A nanobody against Rhodothermus profundi single-strand DNA-binding protein

The starting design is a 126-residue nanobody (VHH) that sits against the strands and an adjoining helix of the single-strand DNA-binding protein from Rhodothermus profundi. All structures and binding outcomes described here are computed rather than measured.

Target sequence: MGQEHLQRTVNQVILLGRLAVLPERMSEEKGLPVCRMQLVTEEWTHDAAGALTTRTEHHVLQAEGALADFCLQRLVPGQQLYIEGVLRRNEQAAHGQPWPVVVHVQKLLVASWKTDIEAEDREPQ

Starting design: QVQLQESGGGLVQAGGSLRLSCAASGGTSNIFNMAWFRQAPGKAREFAAGIIVPIGVTDYEDSVKGRFTISRDNAKNTMYLQMNSLKPEDTAVYYCAAFLWPPDGVGELPRDDYYWGKGTQVTVSS

Predicted starting complex, target first:
Amino acid sequence: MGQEHLQRTVNQVILLGRLAVLPERMSEEKGLPVCRMQLVTEEWTHDAAGALTTRTEHHVLQAEGALADFCLQRLVPGQQLYIEGVLRRNEQAAHGQPWPVVVHVQKLLVASWKTDIEAEDREPQ
Amino acid sequence: QVQLQESGGGLVQAGGSLRLSCAASGGTSNIFNMAWFRQAPGKAREFAAGIIVPIGVTDYEDSVKGRFTISRDNAKNTMYLQMNSLKPEDTAVYYCAAFLWPPDGVGELPRDDYYWGKGTQVTVSS
Repeated sequence: MGQEHLQRTVNQVILLGRLAVLPERMSEEKGLPVCRMQLVTEEWTHDAAGALTTRTEHHVLQAEGALADFCLQRLVPGQQLYIEGVLRRNEQAAHGQPWPVVVHVQKLLVASWKTDIEAEDREPQ
Repeated sequence: QVQLQESGGGLVQAGGSLRLSCAASGGTSNIFNMAWFRQAPGKAREFAAGIIVPIGVTDYEDSVKGRFTISRDNAKNTMYLQMNSLKPEDTAVYYCAAFLWPPDGVGELPRDDYYWGKGTQVTVSS
């Protein structure tokens, strides 16, 4: 009774960072909207002399469908974002050239706990 | 529905410490963020400290950084706020808040999606 079964693998990306620029609308894929984003992360590291410094990484994110519409309509640079997604190659890249690797976004939350919920727009009733 | 219950508030002299607890119950498996907010008399409710539950990342309002420490016990679904070196300016009602994952995994933190506790009073005397 053997059936085909998939070997267990993991393709998962988790990022917490800051949106660097406005989301960019891209050509549609499969009739769905597509947006591209740049997320910035920073981490402490040490240079060759052992001094503490920071490393900045830029991550290219891509979202499709309703998620892409949300990003294009709602996100602004500087917002902190929590991202879950997977690594994907650009399927349209020409053979023999460097394939862009992007994070295909599956979950996106604006991590804006600090100030956006302080004021009530009406009295408590 | 998620319910949040704060405890641990009270009266303490300046320079003292308190530890607040927030117990979460009812549908807690989808909590993405938990946070402490505080509201001084006549002022707006403001963020004090928060934690992103899946990754344990913490954040603090500048005036409490270095003095307050947020933590969470996943097994008990309880969040804590250790408050050291308390100042009279820290006097406020402290509220526990939680934000759940939206069904589509996409969201801003609109006010209607937060769950709030009833608050616990912290009073710091001179």

Numbering is sequential along each chain and follows no antibody scheme. The binder's Phe32 (CDR1), Ile52 and Ile55 (CDR2) and Trp101 (CDR3) cover a strand surface that includes target Ile14, Leu16, Tyr82 and Leu109. Further along, CDR3 forms backbone hydrogen bonds with target Leu108 and Val110 and reaches the helix carrying Leu67, Phe70 and Arg74. The binder's framework meets the target's C-terminal stretch around Trp113 and Ile117.

Each candidate is made from the best design so far, called the reference, and compared with it. All mutations are in the binder.

The first candidate carries V106Y, at a CDR3 valine that rests on target Leu67 and Phe70. Taken alone, this variant may well bind more tightly than the starting design, and on that prediction it becomes the reference. Tyr106 keeps both helix contacts and also reaches target Leu108, while binder Arg111 and Tyr114 lose their packing against target Glu120 and Ile117. The larger ring probably fills more of the space between helix and strand.

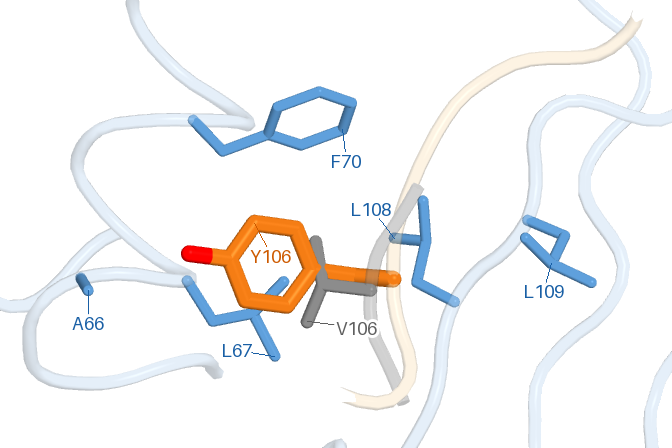
V106Y is shown with the old side chain in gray, the new one in orange, and target residues including Leu67, Phe70 and Leu108 in blue. Here and below, any dashes link polar atoms that lie close in one sampled model; the text follows the consensus of the predictions, so the two can differ.

Y106T puts threonine in place of the tyrosine lying against target Leu67, Phe70 and Leu108. Set against the reference, its predicted binding is inferior, and Tyr106 stays. Thr106 finds no lasting contact, the binder shifts, and binder Glu108 comes away from target Phe70. A short, polar side chain seems unable to hold this hydrophobic patch.

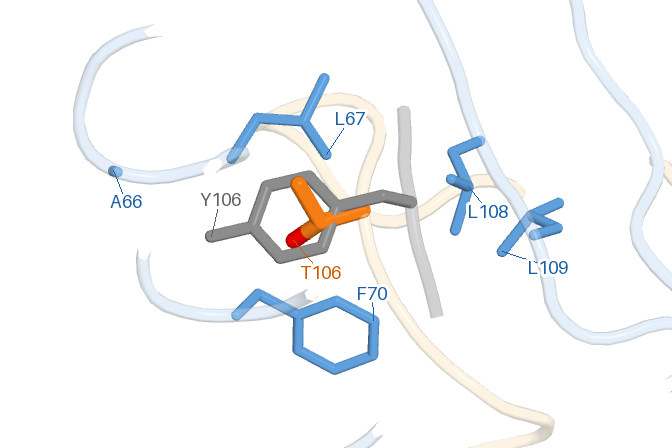
Y106T is shown beside target Ala66, Leu67, Phe70 and Leu108.

E108D shortens a CDR3 glutamate that touches target Phe70 and Val110 and forms a salt bridge with Arg74. Computed binding is essentially unaltered, and the reference stands. In a shifted pose, Asp108 retains the salt bridge and the Val110 contact but no longer reaches Phe70, which suggests that glutamate gains little from touching that ring.

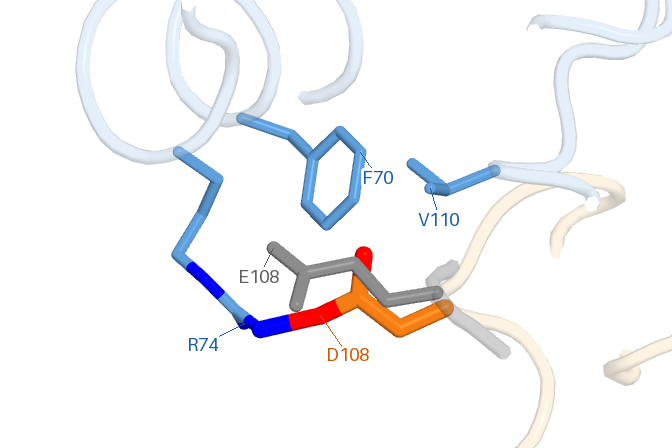
E108D is shown with target Phe70, Arg74 and Val110.

G105D adds an acidic side chain to a CDR3 glycine whose backbone is hydrogen-bonded to that of target Leu108. On its own, the mutation is predicted to weaken binding, and it is dropped. The hydrogen bond disappears, Asp105 has no consistent partner, and the binder moves so that its Tyr106 leaves target Phe70. The loop may need glycine's small size or flexibility to meet the strand.

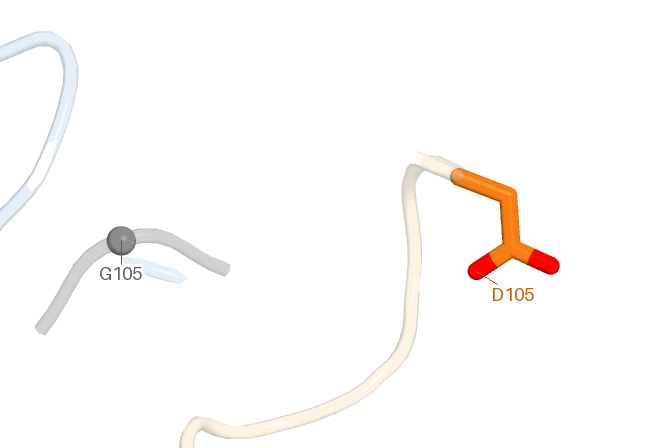
G105D is shown with the old binder laid onto the new pose and no target residue near enough to draw.

E108I exchanges the glutamate next to target Phe70 and Val110, the salt-bridge partner of Arg74, for a branched hydrophobic residue. Compared with the reference, its modelled binding is superior, so the reference now carries V106Y+E108I. Ile108 lies against all three target residues. Nonpolar packing, probably including the aliphatic part of Arg74, appears to be worth more here than the charge pair that either acid offers.

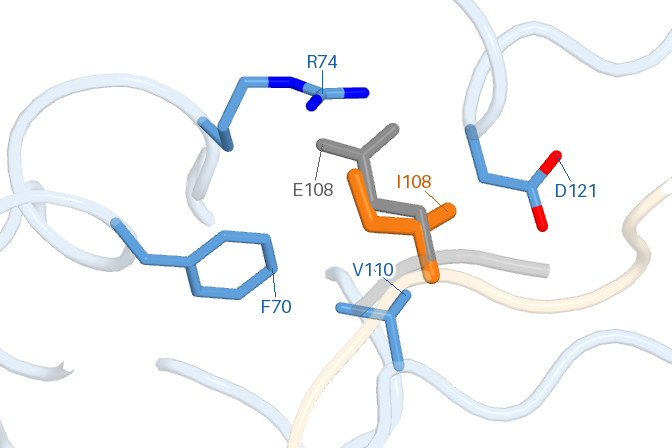
E108I is shown with target Phe70, Arg74, Val110 and Asp121.

I55Q changes a CDR2 isoleucine that, in the reference, contacts target Ile14, Leu16 and Tyr82. The computed result is much weaker binding, and Ile55 is retained. Gln55 still touches Ile14 and Tyr82 and adds a hydrogen bond to the tyrosine, but loses Leu16. Binder Pro54 and Ile108 also part from target Tyr82 and Arg74, respectively. The new bond probably cannot repay the loss of isoleucine's fit on a nonpolar surface.

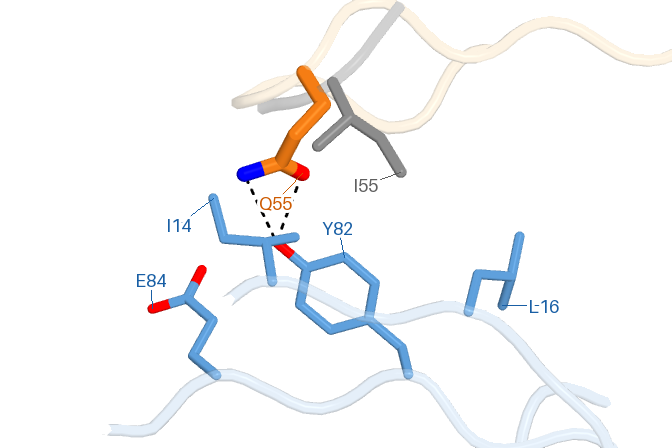
I55Q is shown among target Ile14, Leu16, Tyr82 and Glu84.

L109R alters the binder's Leu109, a CDR3 residue that touches target Leu109 and Ala111 and shares a backbone hydrogen bond with Val110. Taken alone, the variant is expected to bind about as tightly as the reference, and it is not adopted. Arg109 hydrogen-bonds to the backbone of target Val110, Ala111 and Ser112 and lies against the latter two. These polar contacts may roughly offset the lost leucine packing.

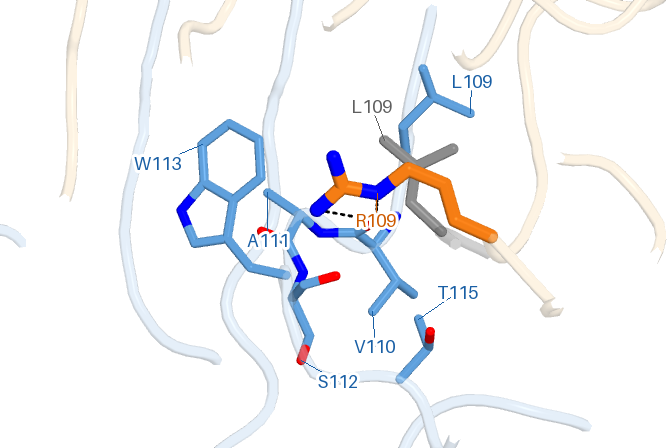
L109R is shown alongside target Leu109, Val110, Ala111 and Ser112.

F32A removes a CDR1 ring that sits on target Tyr82 and Leu109. Against the reference, predicted binding is inferior, so Phe32 remains. Ala32 only grazes target Leu109, and the pose changes. Some contacts form elsewhere, including a salt bridge from binder Asp62 to target Lys114, but binder Ile52 and Pro102 lose target Leu16 and Leu109. The ring likely helps seat the neighbouring loops on the strands.

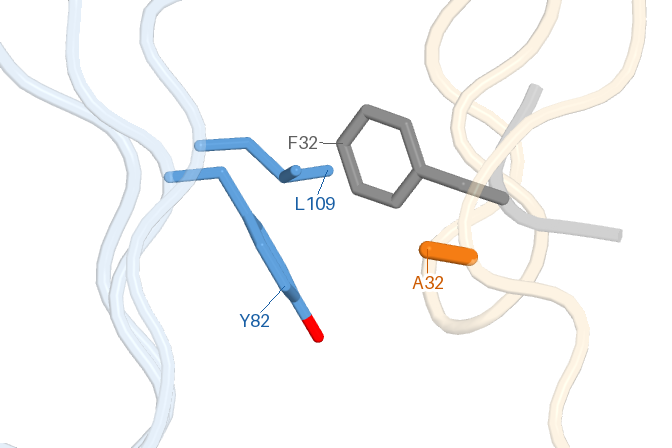
F32A is shown with target Tyr82 and Leu109.

Y106V restores the starting valine where tyrosine now contacts target Ala66, Leu67, Phe70 and Leu108. Computed binding is far weaker, and the reference keeps Tyr106. Valine reaches only Leu67 and Phe70. This supports the idea that the site rewards a side chain large enough to span helix and strand, with binder Ile108 present as well.

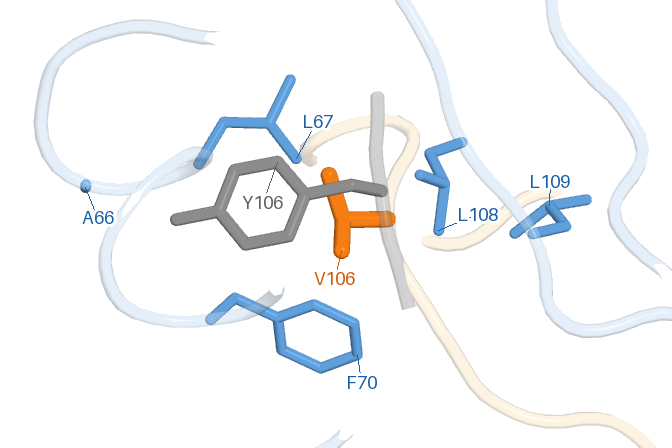
Y106V is shown next to target Ala66, Leu67, Phe70 and Leu108.

G107I places a branched side chain on the CDR3 glycine that hydrogen-bonds to the backbones of target Leu108 and Val110. By itself, it is predicted to make binding much less tight, and it is set aside. Ile107 keeps the bond to Leu108 and touches target Leu109, but both it and binder Leu109 lose their backbone bonds to Val110. The added bulk probably keeps the two backbones from pairing closely.

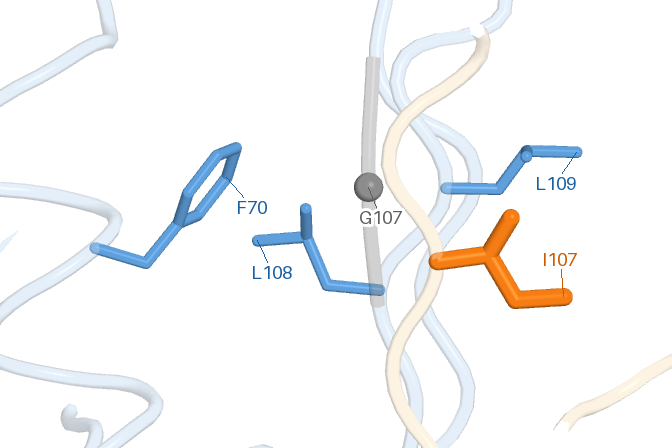
G107I is shown with target Phe70, Leu108 and Leu109.

Y106R substitutes arginine for the tyrosine against target Ala66, Leu67, Phe70 and Leu108. Set beside the reference, its modelled binding is inferior, and it is not kept. Arg106 merely brushes target Leu67, Gln106 and Lys107. The binder shifts, losing the backbone bonds from its Gly105 to target Leu108 and from its Gly107 to target Val110. Together with valine and threonine, this suggests that the site needs a broad, largely nonpolar side chain, and that length alone is insufficient.

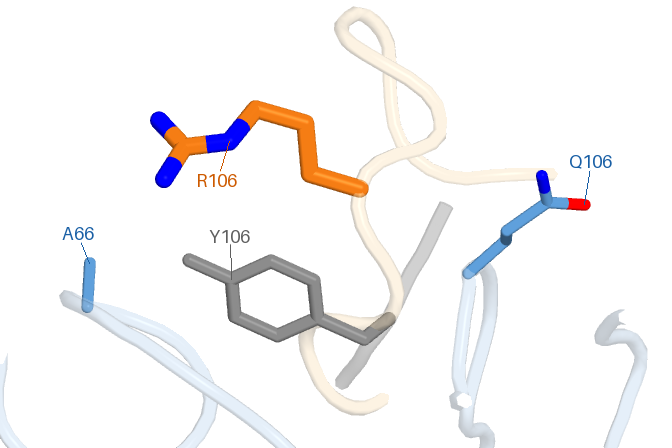
Y106R is shown near target Ala66 and Gln106, with the old binder laid onto the new pose.

I55M replaces the isoleucine on target Ile14, Leu16 and Tyr82 with an unbranched hydrophobic residue. The calculation gives much weaker binding, so the reference is unchanged. Met55 touches the same residues, and although binder Ile108 loses target Arg74, the contacts do not explain so large a drop. Since glutamine also fares poorly, isoleucine's compact, branched shape may matter beyond its hydrophobicity.

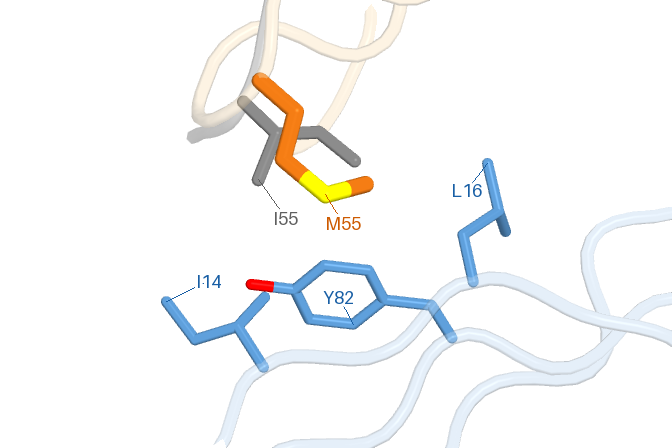
I55M is shown against target Ile14, Leu16 and Tyr82.

P54L changes a CDR2 proline that touches target Tyr82. Taken alone, the variant is predicted to bind about as tightly as the reference, which keeps Pro54. Leu54 contacts target Ile14 instead, and binder Ile55 loses target Leu16. Target Lys114 gains a hydrogen bond from the backbone of binder Tyr60, but also has the like-charged binder Lys65 nearby. The gains and losses plausibly cancel.

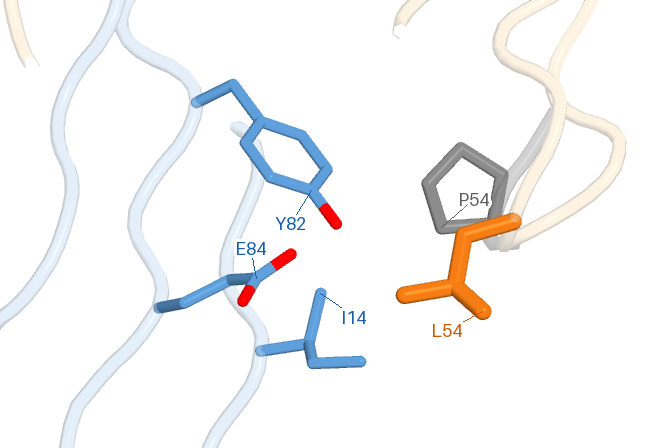
P54L is shown with target Ile14, Tyr82 and Glu84.

A35F enlarges a CDR1 alanine that lies against target Trp113. Relative to the reference, predicted binding is inferior, and Ala35 stays. Phe35 still meets Trp113, but binder Asn33 no longer does, and binder Pro54 and Ile55 lose target Tyr82 and Leu16. The ring may crowd the space that the tryptophan occupies and unsettle CDR2.

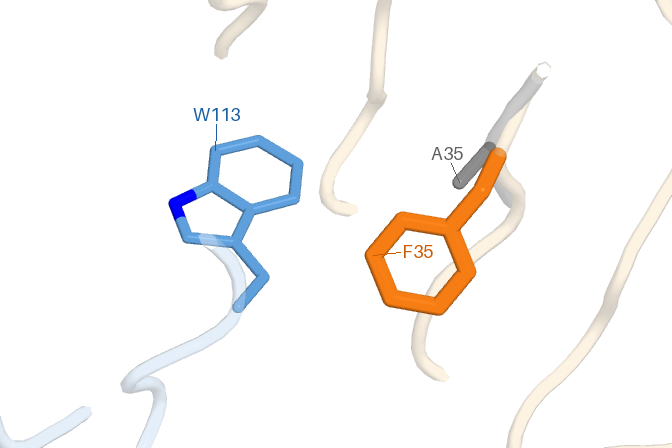
A35F is shown beside target Trp113.

P110R puts arginine at a CDR3 proline that contacts target Ser112. Computed binding is tighter, and the mutation joins the reference. Arg110 gives up the Ser112 contact and lies near target Arg74, another positive charge, while binder Val57 loses target Leu16. These contacts do not account for the gain. Release of proline's backbone constraint is one untested possibility.

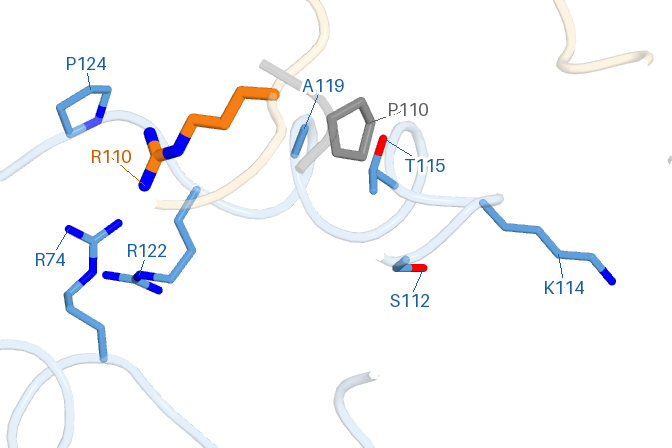
P110R is shown with target residues including Arg74, Ser112, Lys114 and Thr115.

R111Y changes a CDR3 arginine that now makes only glancing contact with target Asp116. On its own, the variant is expected to bind about as tightly as the reference, and it is not carried forward. Tyr111 rests on target Pro124, near the end of the chain, where a contact may be too peripheral to matter.

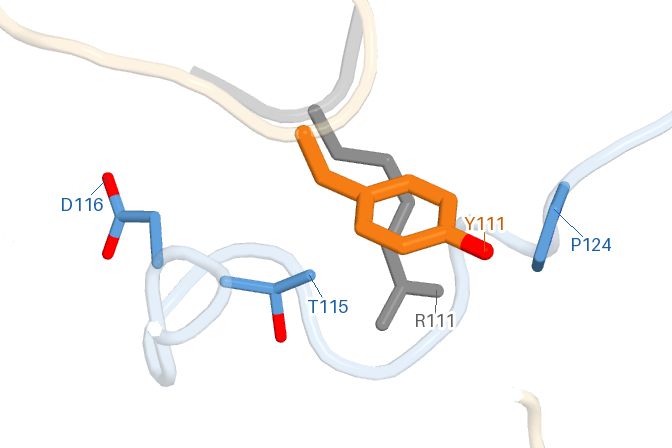
R111Y is shown with target Thr115, Asp116 and Pro124.

The best design overall is V106Y+E108I+P110R. Its predicted binding is far better than that of the starting design, and its interface is modelled with confidence.

Final design: QVQLQESGGGLVQAGGSLRLSCAASGGTSNIFNMAWFRQAPGKAREFAAGIIVPIGVTDYEDSVKGRFTISRDNAKNTMYLQMNSLKPEDTAVYYCAAFLWPPDGYGILRRDDYYWGKGTQVTVSS

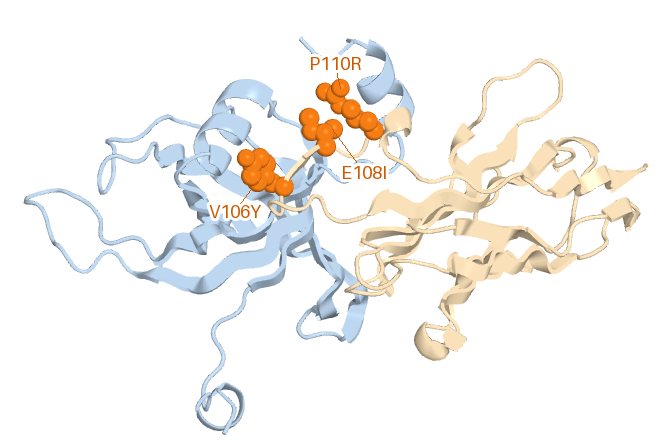
The whole final complex is shown with the target in pale blue, the binder in pale orange, and the side chains of V106Y+E108I+P110R as orange spheres.

Against this target, the predictions favor a CDR3 that pairs its backbone with target Leu108 and Val110 while laying hydrophobic side chains on the neighbouring helix. In the binder, that means glycines at 105 and 107, a broad aromatic residue such as tyrosine at 106, and isoleucine in preference to an acid at 108. On the strand surface around target Tyr82, they favor keeping the ring of binder Phe32 and the branched Ile55. Binder Ile52, Trp101 and Pro102 also cover this surface, though no candidate tests them. Arginine is preferred to proline at binder position 110 for reasons that remain unclear, and positions 54, 109 and 111 each tolerate the one substitution tried.

The predictions disfavor small or charged residues at binder position 106, aspartate at 105, bulk at 107 or 35, removal of the ring at 32, and long, flexible replacements at 55, even a hydrophobic one. In these models, an added hydrogen bond or salt bridge does not improve binding when it comes at the cost of close nonpolar packing.